Engineer: The target is pseudouridine synthase from an Oceanospirillaceae bacterium, possibly just one domain: MASLHQDVLRELGILQLELQTLGLWSDIAPSEDALLSTEPFCCDLMGFGEWLQWIFIPRLSYLAEREGEMPTKSGIYPMAEEAFRDLEGTTKGLMGSISRMDGLLTR

The starting minibinder is: MSERARRRVRMGRLQAEAMAALIAAFPEDEEGLRLLERLVETMERLAEEEGVEELRELAEEYREVYEELARRR

Predicted complex (target, then binder):
């Protein structure tokens, strides 16, 4: 449905803003090893935030803009829970956006 | 299995699952397919270096997924 694609695009915009608010958005691309290492996800926000910025958001934006088939699951909420488990302070805006995105894609 | 190893297996599975879902939705994404292979290679390497059988089994699972997705192109 066109509304799913529009909802995805809207939520991706919110997701970018939440990453920027937390200082997790960068103009410098990480190496592929840094993006795909399972260890950084366990130890800090940067690996997961970089994954969202450089892998997840661009691909979903492209699919939604072209009204292509959307993935049927994304699983990013459990990744965020693990990545943020030791973070003090408020990530509630980011976690809310991630939860809504998983909900849109888990049909 | 250590807590560190448990977290690696959990995060490896979540990353691999998310990547596979993105590629299934976007079969023309040659870069994404290469990134999934790199993730599988990373899991194979870490499993070997750390001796984590569950991570090796996960890598085998997603090597097969990668090969299936690559055939669809």
């Amino acid at each position: 449905m066109a509304s799913l694609h529009q909802d995805v695009l809207r939520e991706l915009g919110i997701l970018q803003l939440e990453l920027q608010t937390l200082g997790l958005w960068s103009d410098i691309a990480p190496s592929e090893d840094a993006l795909l290492s399972t260890e950084p996800f366990c130890c800090d926000l940067m690996g997961f935030g970089e994954w969202l910025q450089w892998i997840f958001i661009p691909r979903l934006s492209y699919l939604a803009e072209r009204e292509g088939e959307m993935p049927t699951k994304s699983g990013i909420y459990p990744m965020a829970e693990e990545a943020f488990r030791d973070l003090e302070g408020t990530t509630k805006g980011l976690m809310g956006s991630i939860s809504r995105m998983d909900g849109l894609l888990t049909r | 299995m250590s807590e560190r190893a448990r977290r690696r297996v959990r995060m490896g599975r979540l990353q691999a699952e998310a990547m596979a879902a993105l590629i299934a939705a976007f079969p023309e994404d040659e870069e994404g397919l290469r990134l999934l292979e790199r993730l599988v290679e990373t899991m194979e390497r870490l499993a070997e270096e750390e001796g984590v059988e569950e991570l090796r089994e996960l890598a085998e699972e997603y090597r097969e997924v990668y090969e299936e997705l690559a055939r669809r192109r």

Analyst: All structures and binding outcomes here are computed, not measured.

Engineer: The first trial makes R10A, Q15M and F26S in the binder. Arg10 forms a salt bridge with target Glu82, Gln15 touches target Phe41, and Phe26 lies against target Tyr62 and Leu63. Is predicted binding better, or not?

Analyst: It's worse, so the starting design stays. Ala10 loses the bridge, Met15 only grazes the target, Ser26 keeps just target Leu63, and the pose shifts. Losing both a charge pair and nonpolar cover probably hurts.

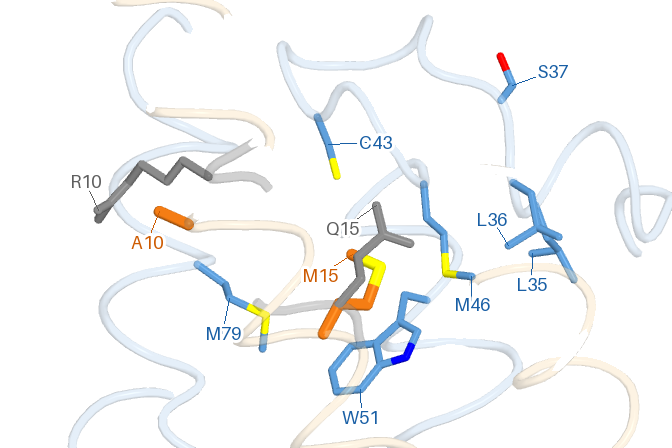
Q15M and R10A near target Trp51 and Met79, with old side chains gray, new ones orange and target residues blue. In every panel, a dashed line is a polar contact in that particular model; the description keeps to bonds found in a majority of the models.

Engineer: Next come R8F, L35K and R38Q. Binder Arg8 brushes the target, binder Leu35 meets target Glu32, Leu36 and Ile55, and binder Arg38 pairs with target Glu32 and Asp33. Is predicted binding up, down or flat?

Analyst: Down sharply, with no reliable placement. Putting a charge against nonpolar side chains while removing salt bridges could explain it.

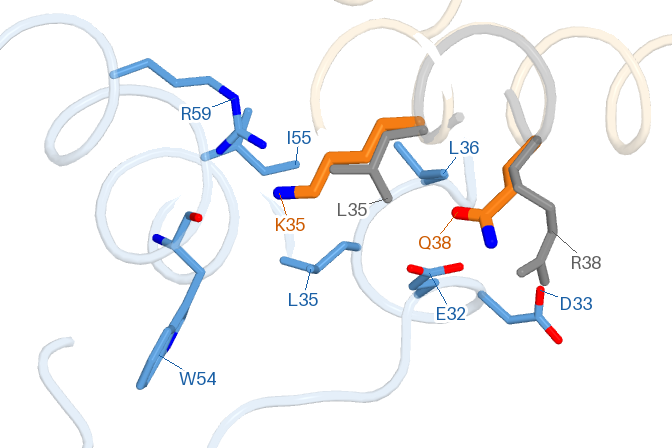
L35K and R38Q overlaid on the earlier pose, near target Glu32, Asp33, Leu36 and Ile55.

Engineer: Binder Ala25 touches target Pro71, and binder Glu31 pairs with target Arg59. Do A25L and E31R improve predicted binding?

Analyst: No, it's far worse, and the pose is uncertain. Arg31 would face another positive charge, and leucine may crowd the proline.

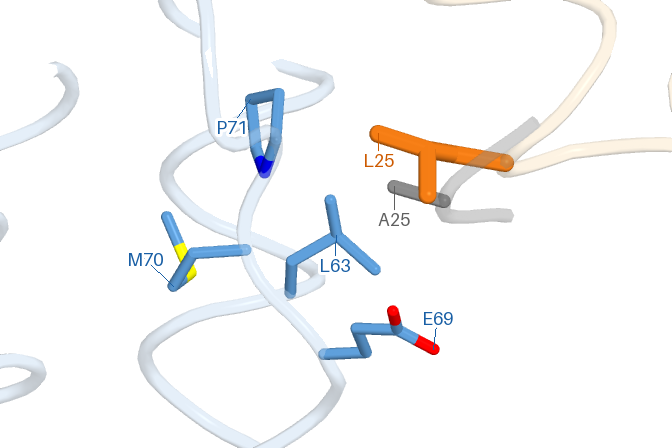
A25L near target Leu63 and Pro71.

Engineer: Would L14I, E31K and L35R likely compromise the hold? Binder Leu14 rests on target Pro78 and Met79, while binder Glu31 and Leu35 meet target Arg59 and Ile55, respectively.

Analyst: Yes, severely in the prediction, with no dependable pose. Charge reversal at binder position 31 and a charge at 35 are again plausible causes, which leaves Ile14 hard to judge.

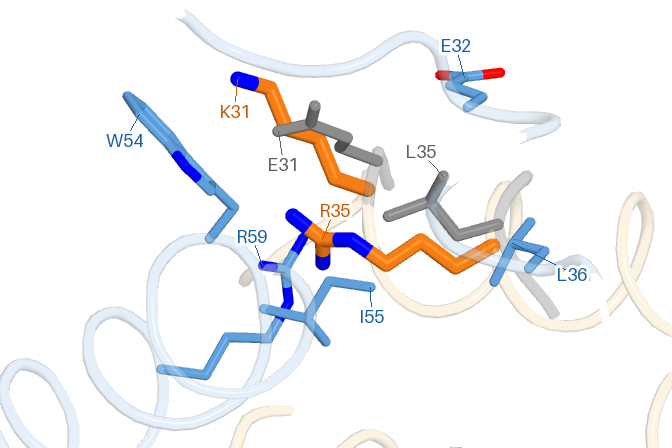
L35R and E31K overlaid on the earlier pose, near target Ile55 and Arg59.

Engineer: Binder Gly12 has no steady contact, and binder Phe26 covers target Tyr62 and Leu63. Which direction does predicted affinity move with G12Y and F26L?

Analyst: Upward, making this the running best. Tyr12 reaches target Pro40, while Leu26 keeps both neighbours and adds target Arg59. The extra packing probably helps, though either substitution could be responsible.

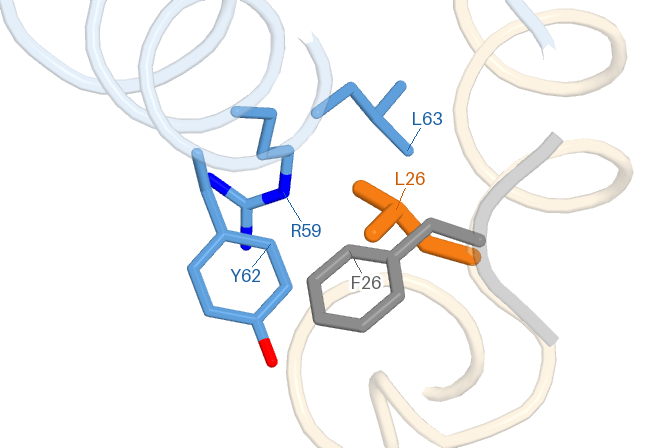
F26L beside target Arg59, Tyr62 and Leu63.

Engineer: What's the verdict on Q15F, M19Q and G32L? Binder Gln15 touches target Phe41, Met19 touches target Trp51, and Gly32 skims target Arg59.

Analyst: Neutral. Predicted binding is about the same, so none is kept. Phe15 nestles among target Phe41, Phe48, Trp51 and Met79, Gln19 hydrogen-bonds to that tryptophan, and Leu32 leans on target Arg59. Packing lost elsewhere may offset these gains.

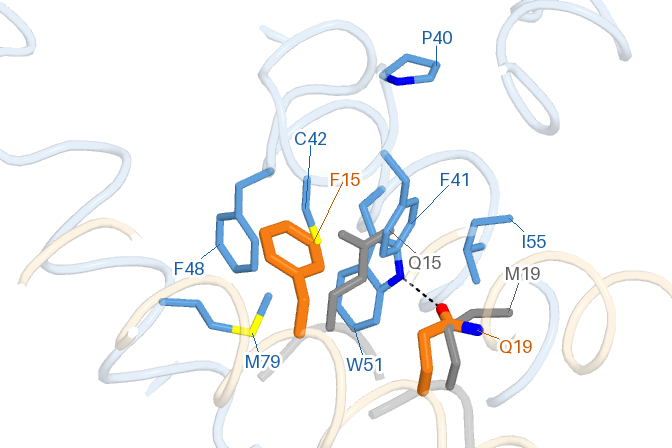
Q15F and M19Q near target Phe41, Phe48, Trp51 and Met79.

Engineer: Binder Met19 contacts target Trp51, Asp29 pairs with target Arg59, and binder Leu35 meets target Leu36 and Ile55. Is modelled binding better after M19A, D29E and L35Y?

Analyst: It's much worse, and no trustworthy pose emerges. Alanine offers the tryptophan less surface, tyrosine may be too bulky, and the longer glutamate could misplace its charge.

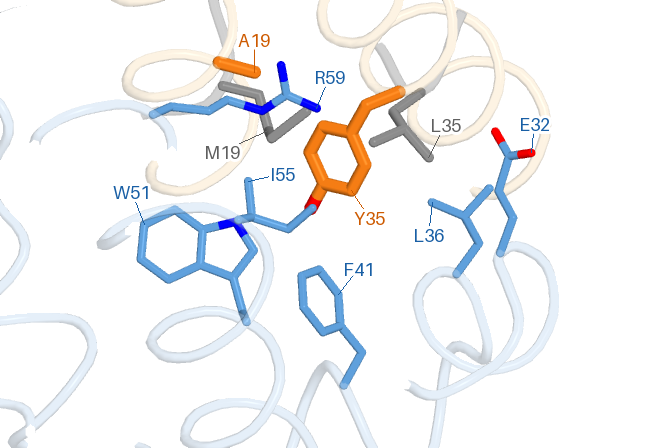
L35Y and M19A near target Leu36, Trp51 and Ile55.

Engineer: Up, down or flat for R8P, A18L and L22V? Binder Arg8 grazes target Thr38, Ala18 touches target Trp51, and Leu22 touches target Phe56.

Analyst: Predicted binding is far down, with the placement unresolved. Proline may disturb the helix here, Leu18 may crowd the tryptophan, and valine has less reach than leucine.

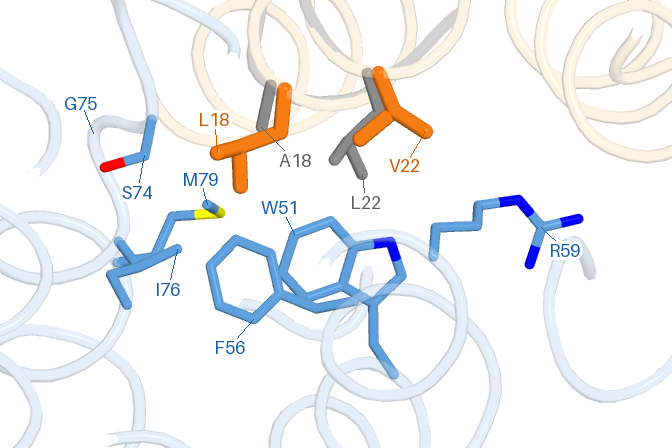
L22V and A18L overlaid on the earlier pose, near target Trp51 and Phe56.

Engineer: Binder Arg7 and Arg10 both pair with target Glu82, and binder Asp29 with target Arg59. Do R7Q, R10M and D29R make the predicted binding better?

Analyst: No, far worse, without a credible pose. These substitutions remove the charges behind those bridges, and Arg29 would probably repel the target's arginine.

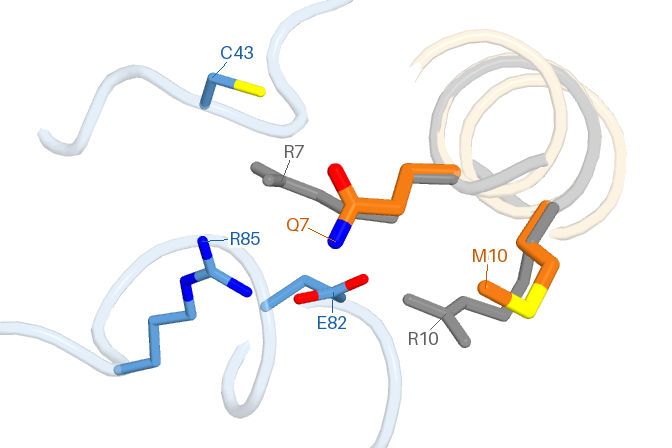
R7Q and R10M overlaid on the earlier pose, near target Glu82 and Arg85.

Engineer: Would Q15F, E17K, G32L and L33F likely compromise the hold? Binder Gln15 touches target Phe41 and Gly32 skims target Arg59. Binder Glu17 and Leu33 have no steady contacts.

Analyst: Unlikely; the hold is predicted to tighten, and this becomes the running best. Phe15 joins the target's aromatic cluster around Trp51, Leu32 meets target Arg59, and Lys17 lies along target Lys73. Phe33 makes no lasting contact. Q15F and G32L were neutral alongside M19Q, so the difference seems to involve keeping Met19 or adding Lys17 or Phe33.

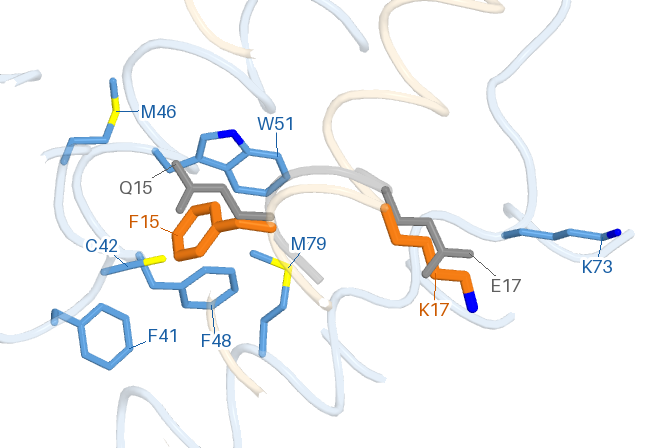
Q15F and E17K near target Phe41, Phe48, Trp51, Lys73 and Met79.

Engineer: In the running best, Tyr12 touches target Cys43 and hydrogen-bonds to its backbone, while Lys17 touches target Lys73. Where does predicted affinity move with Y12L and K17R?

Analyst: It stays roughly put, and neither is kept. Leu12 settles on target Thr38, and Arg17 hydrogen-bonds to the backbone of target Lys73. One backbone bond may simply replace another.

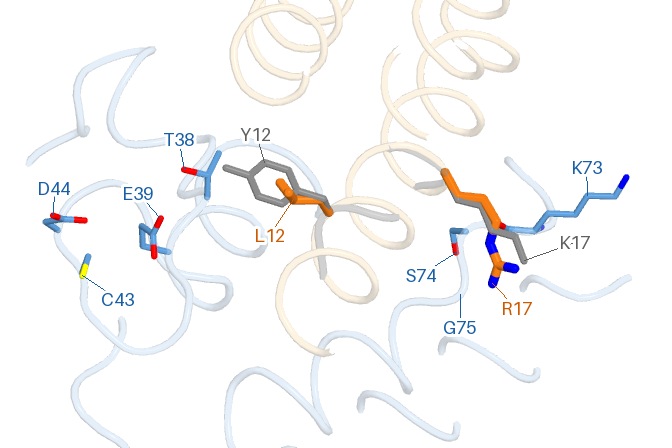
Y12L and K17R near target Thr38, Cys43 and Lys73.

Engineer: What's the verdict on R38L, L39I and V40I? Binder Arg38 rests on target Leu36, Leu39 brushes target Cys43 and Leu45, and Val40 has no steady contact.

Analyst: Favourable: predicted binding improves, and all are carried forward. None of the new side chains touches the target consistently, so the contacts don't explain the gain.

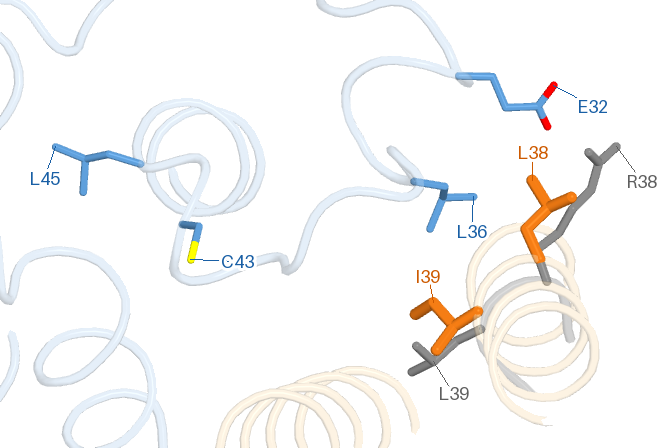
R38L and L39I near target Leu36, Cys43 and Leu45.

Engineer: Binder Met11 sits among target Phe41, Cys42, Met79 and Glu82. Binder Leu22 only skims the area around target Phe56, and Ile39 has no lasting contact. Is predicted binding better after M11L, L22A and I39V, or not?

Analyst: Much worse, and the pose becomes doubtful. Branched leucine may fit poorly where flexible methionine sits, and the other substitutions remove nonpolar bulk.

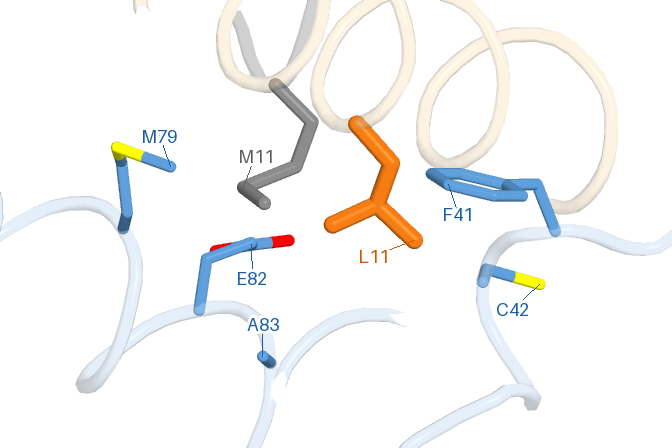
M11L among target Phe41, Cys42, Met79 and Glu82.

Engineer: Up, down or flat for K17R, A18P and T42S? Binder Lys17 touches target Lys73, Ala18 touches target Trp51, and Thr42 has no steady partner.

Analyst: Up in the prediction, giving a new running best. Arg17 hydrogen-bonds to the backbone of target Lys73, and Ser42 to that of target Glu39. Pro18 contacts target Trp51, Gly75 and Ile76, and binder Arg7 gains a bridge to target Asp86. Proline usually strains a helix, but its compact ring may suit this spot. No substitution earns the credit alone.

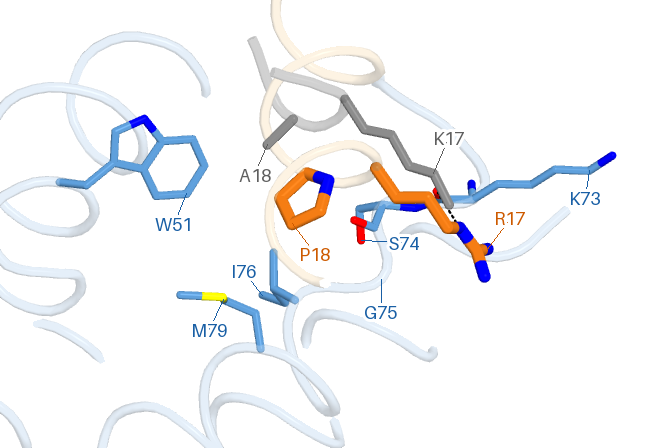
A18P and K17R near target Trp51, Lys73, Gly75 and Ile76.

Engineer: Binder Arg8 touches target Pro40, Arg10 pairs with target Glu82 near target Arg85, and Leu26 covers target Arg59, Tyr62 and Leu63. Do R8M, R10M and L26M improve predicted binding?

Analyst: No, it stays about the same, as does the running best. The methionines preserve the packing. Met10 gives up a salt bridge but also avoids a nearby like charge, so that bridge looks dispensable here.

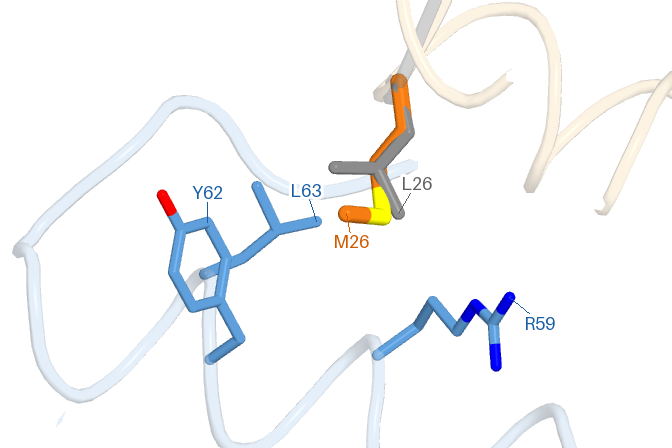
L26M beside target Arg59, Tyr62 and Leu63.

Engineer: Would P18A, L22F and L46E likely compromise the hold? Binder Pro18 meets target Trp51, Gly75 and Ile76, Leu22 meets target Ile55 and Arg59, and Leu46 meets target Pro40.

Analyst: Yes, the predicted hold is far weaker. Ala18 touches target Trp51 and Ser74, Glu46 loses contact, and binder Arg7 loses target Asp86. Phe22 reaches more neighbours, including target Phe56 and Leu60, but its bulk may unsettle the fit.

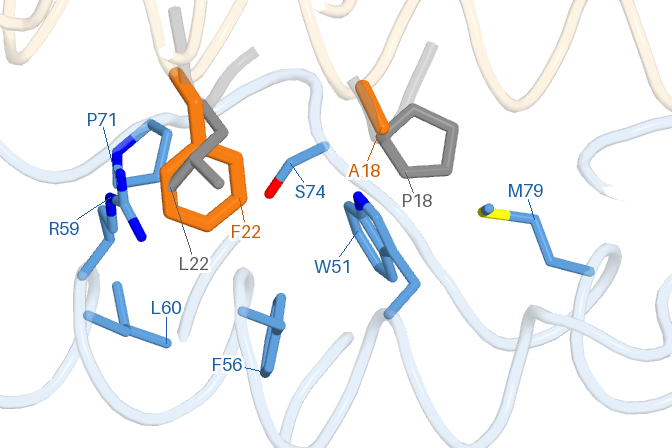
L22F and P18A near target Trp51, Phe56, Arg59 and Leu60.

Engineer: Binder Pro18 and Met19 both lie against target Trp51. Which way does predicted affinity move with P18V and M19W?

Analyst: Steeply downward. Both keep that contact, with Val18 adding target Ser74 and Met79, and Trp19 adding target Ile55. Yet binder Arg7 loses its bridge to target Asp86 and its backbone bond to target Glu82. Extra bulk may displace the helix.

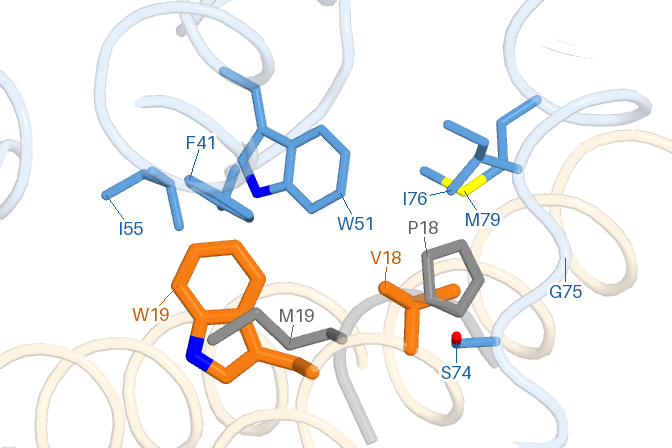
P18V and M19W near target Trp51, Ile55 and Met79.

Engineer: What's the verdict on R8K, M19F and L46K? Binder Arg8 and Leu46 touch target Pro40, and Met19 touches target Trp51.

Analyst: Unfavourable, with weaker predicted binding. Lys8 pairs with target Asp44, which Lys46 only brushes. Phe19 hardly reaches target Trp51, and binder Pro18 loses it. The new bridge apparently cannot repay the lost packing.

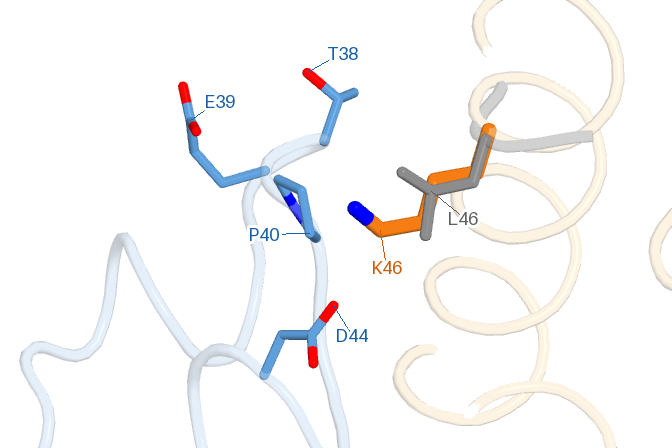
L46K near target Pro40 and Asp44.

Engineer: Binder Ala21 rests on target Ser74, and Leu46 on target Pro40. Is predicted binding better after A21Q and L46R?

Analyst: No, far worse. Gln21 only skims the target loop from Pro71 to Ser74, Arg46 has no steady contact, and binder Phe15 loses target Phe48. Every charged replacement for Leu46 gives up the proline contact, which suggests a nonpolar preference, though none appears alone.

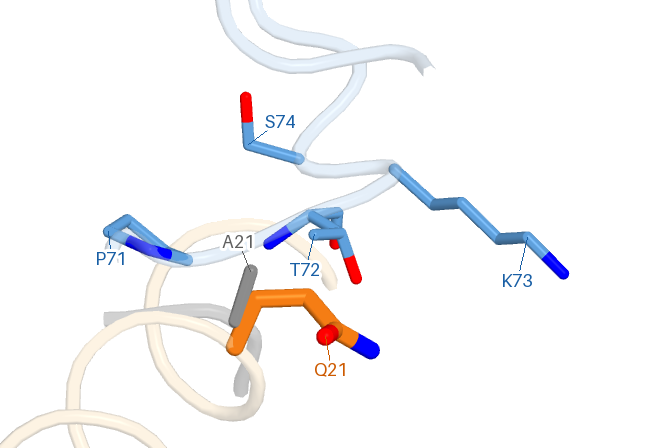
A21Q beside target Pro71, Thr72, Lys73 and Ser74.

Engineer: Which design is best overall?

Analyst: The one carrying G12Y, Q15F, E17R, A18P, F26L, G32L, L33F, R38L, L39I, V40I and T42S. It is predicted to bind far better than the start, with a confidently modelled interface: MSERARRRVRMYRLFARPMAALIAALPEDEELFRLLELIIESMERLAEEEGVEELRELAEEYREVYEELARRR

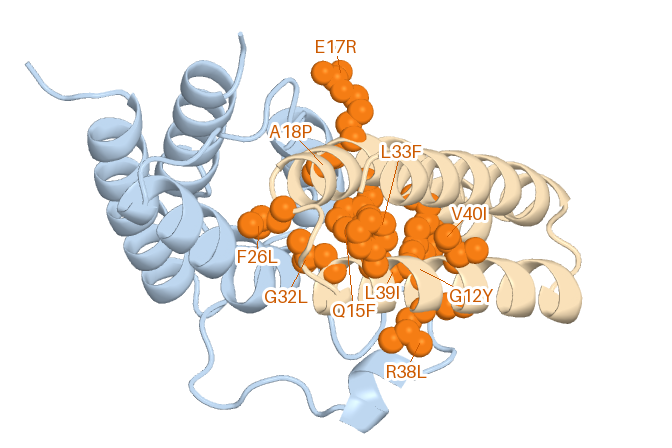
The final complex, with the target pale blue, the binder pale orange and side chains that differ from the start as orange spheres.

Engineer: What does this target want from a binder?

Analyst: The predictions favor a closely fitted nonpolar face over target Phe41, Phe48, Trp51 and Met79. The binder supplies flexible Met11 and Met19, aromatic Phe15 and compact Pro18, with Leu14 alongside. Its leucines at 22 and 35 cover target Ile55, and Leu46 covers target Pro40. Leucine or methionine at binder position 26 suits target Tyr62 and Leu63.

Around that face, they favor binder Arg7 near target Glu82 and Asp86, and acids at binder positions 29 and 31 facing target Arg59. Binder Tyr12, Arg17 and Ser42 hydrogen-bond to the backbone of target loops.

Since the substitutions come in groups, the cautions are inferences. In the binder, the predictions argue against positive charge at 29 or 31, charge at 35 or 46, resizing Leu22, aromatics at 19, and extra bulk at 18, 21 or 25.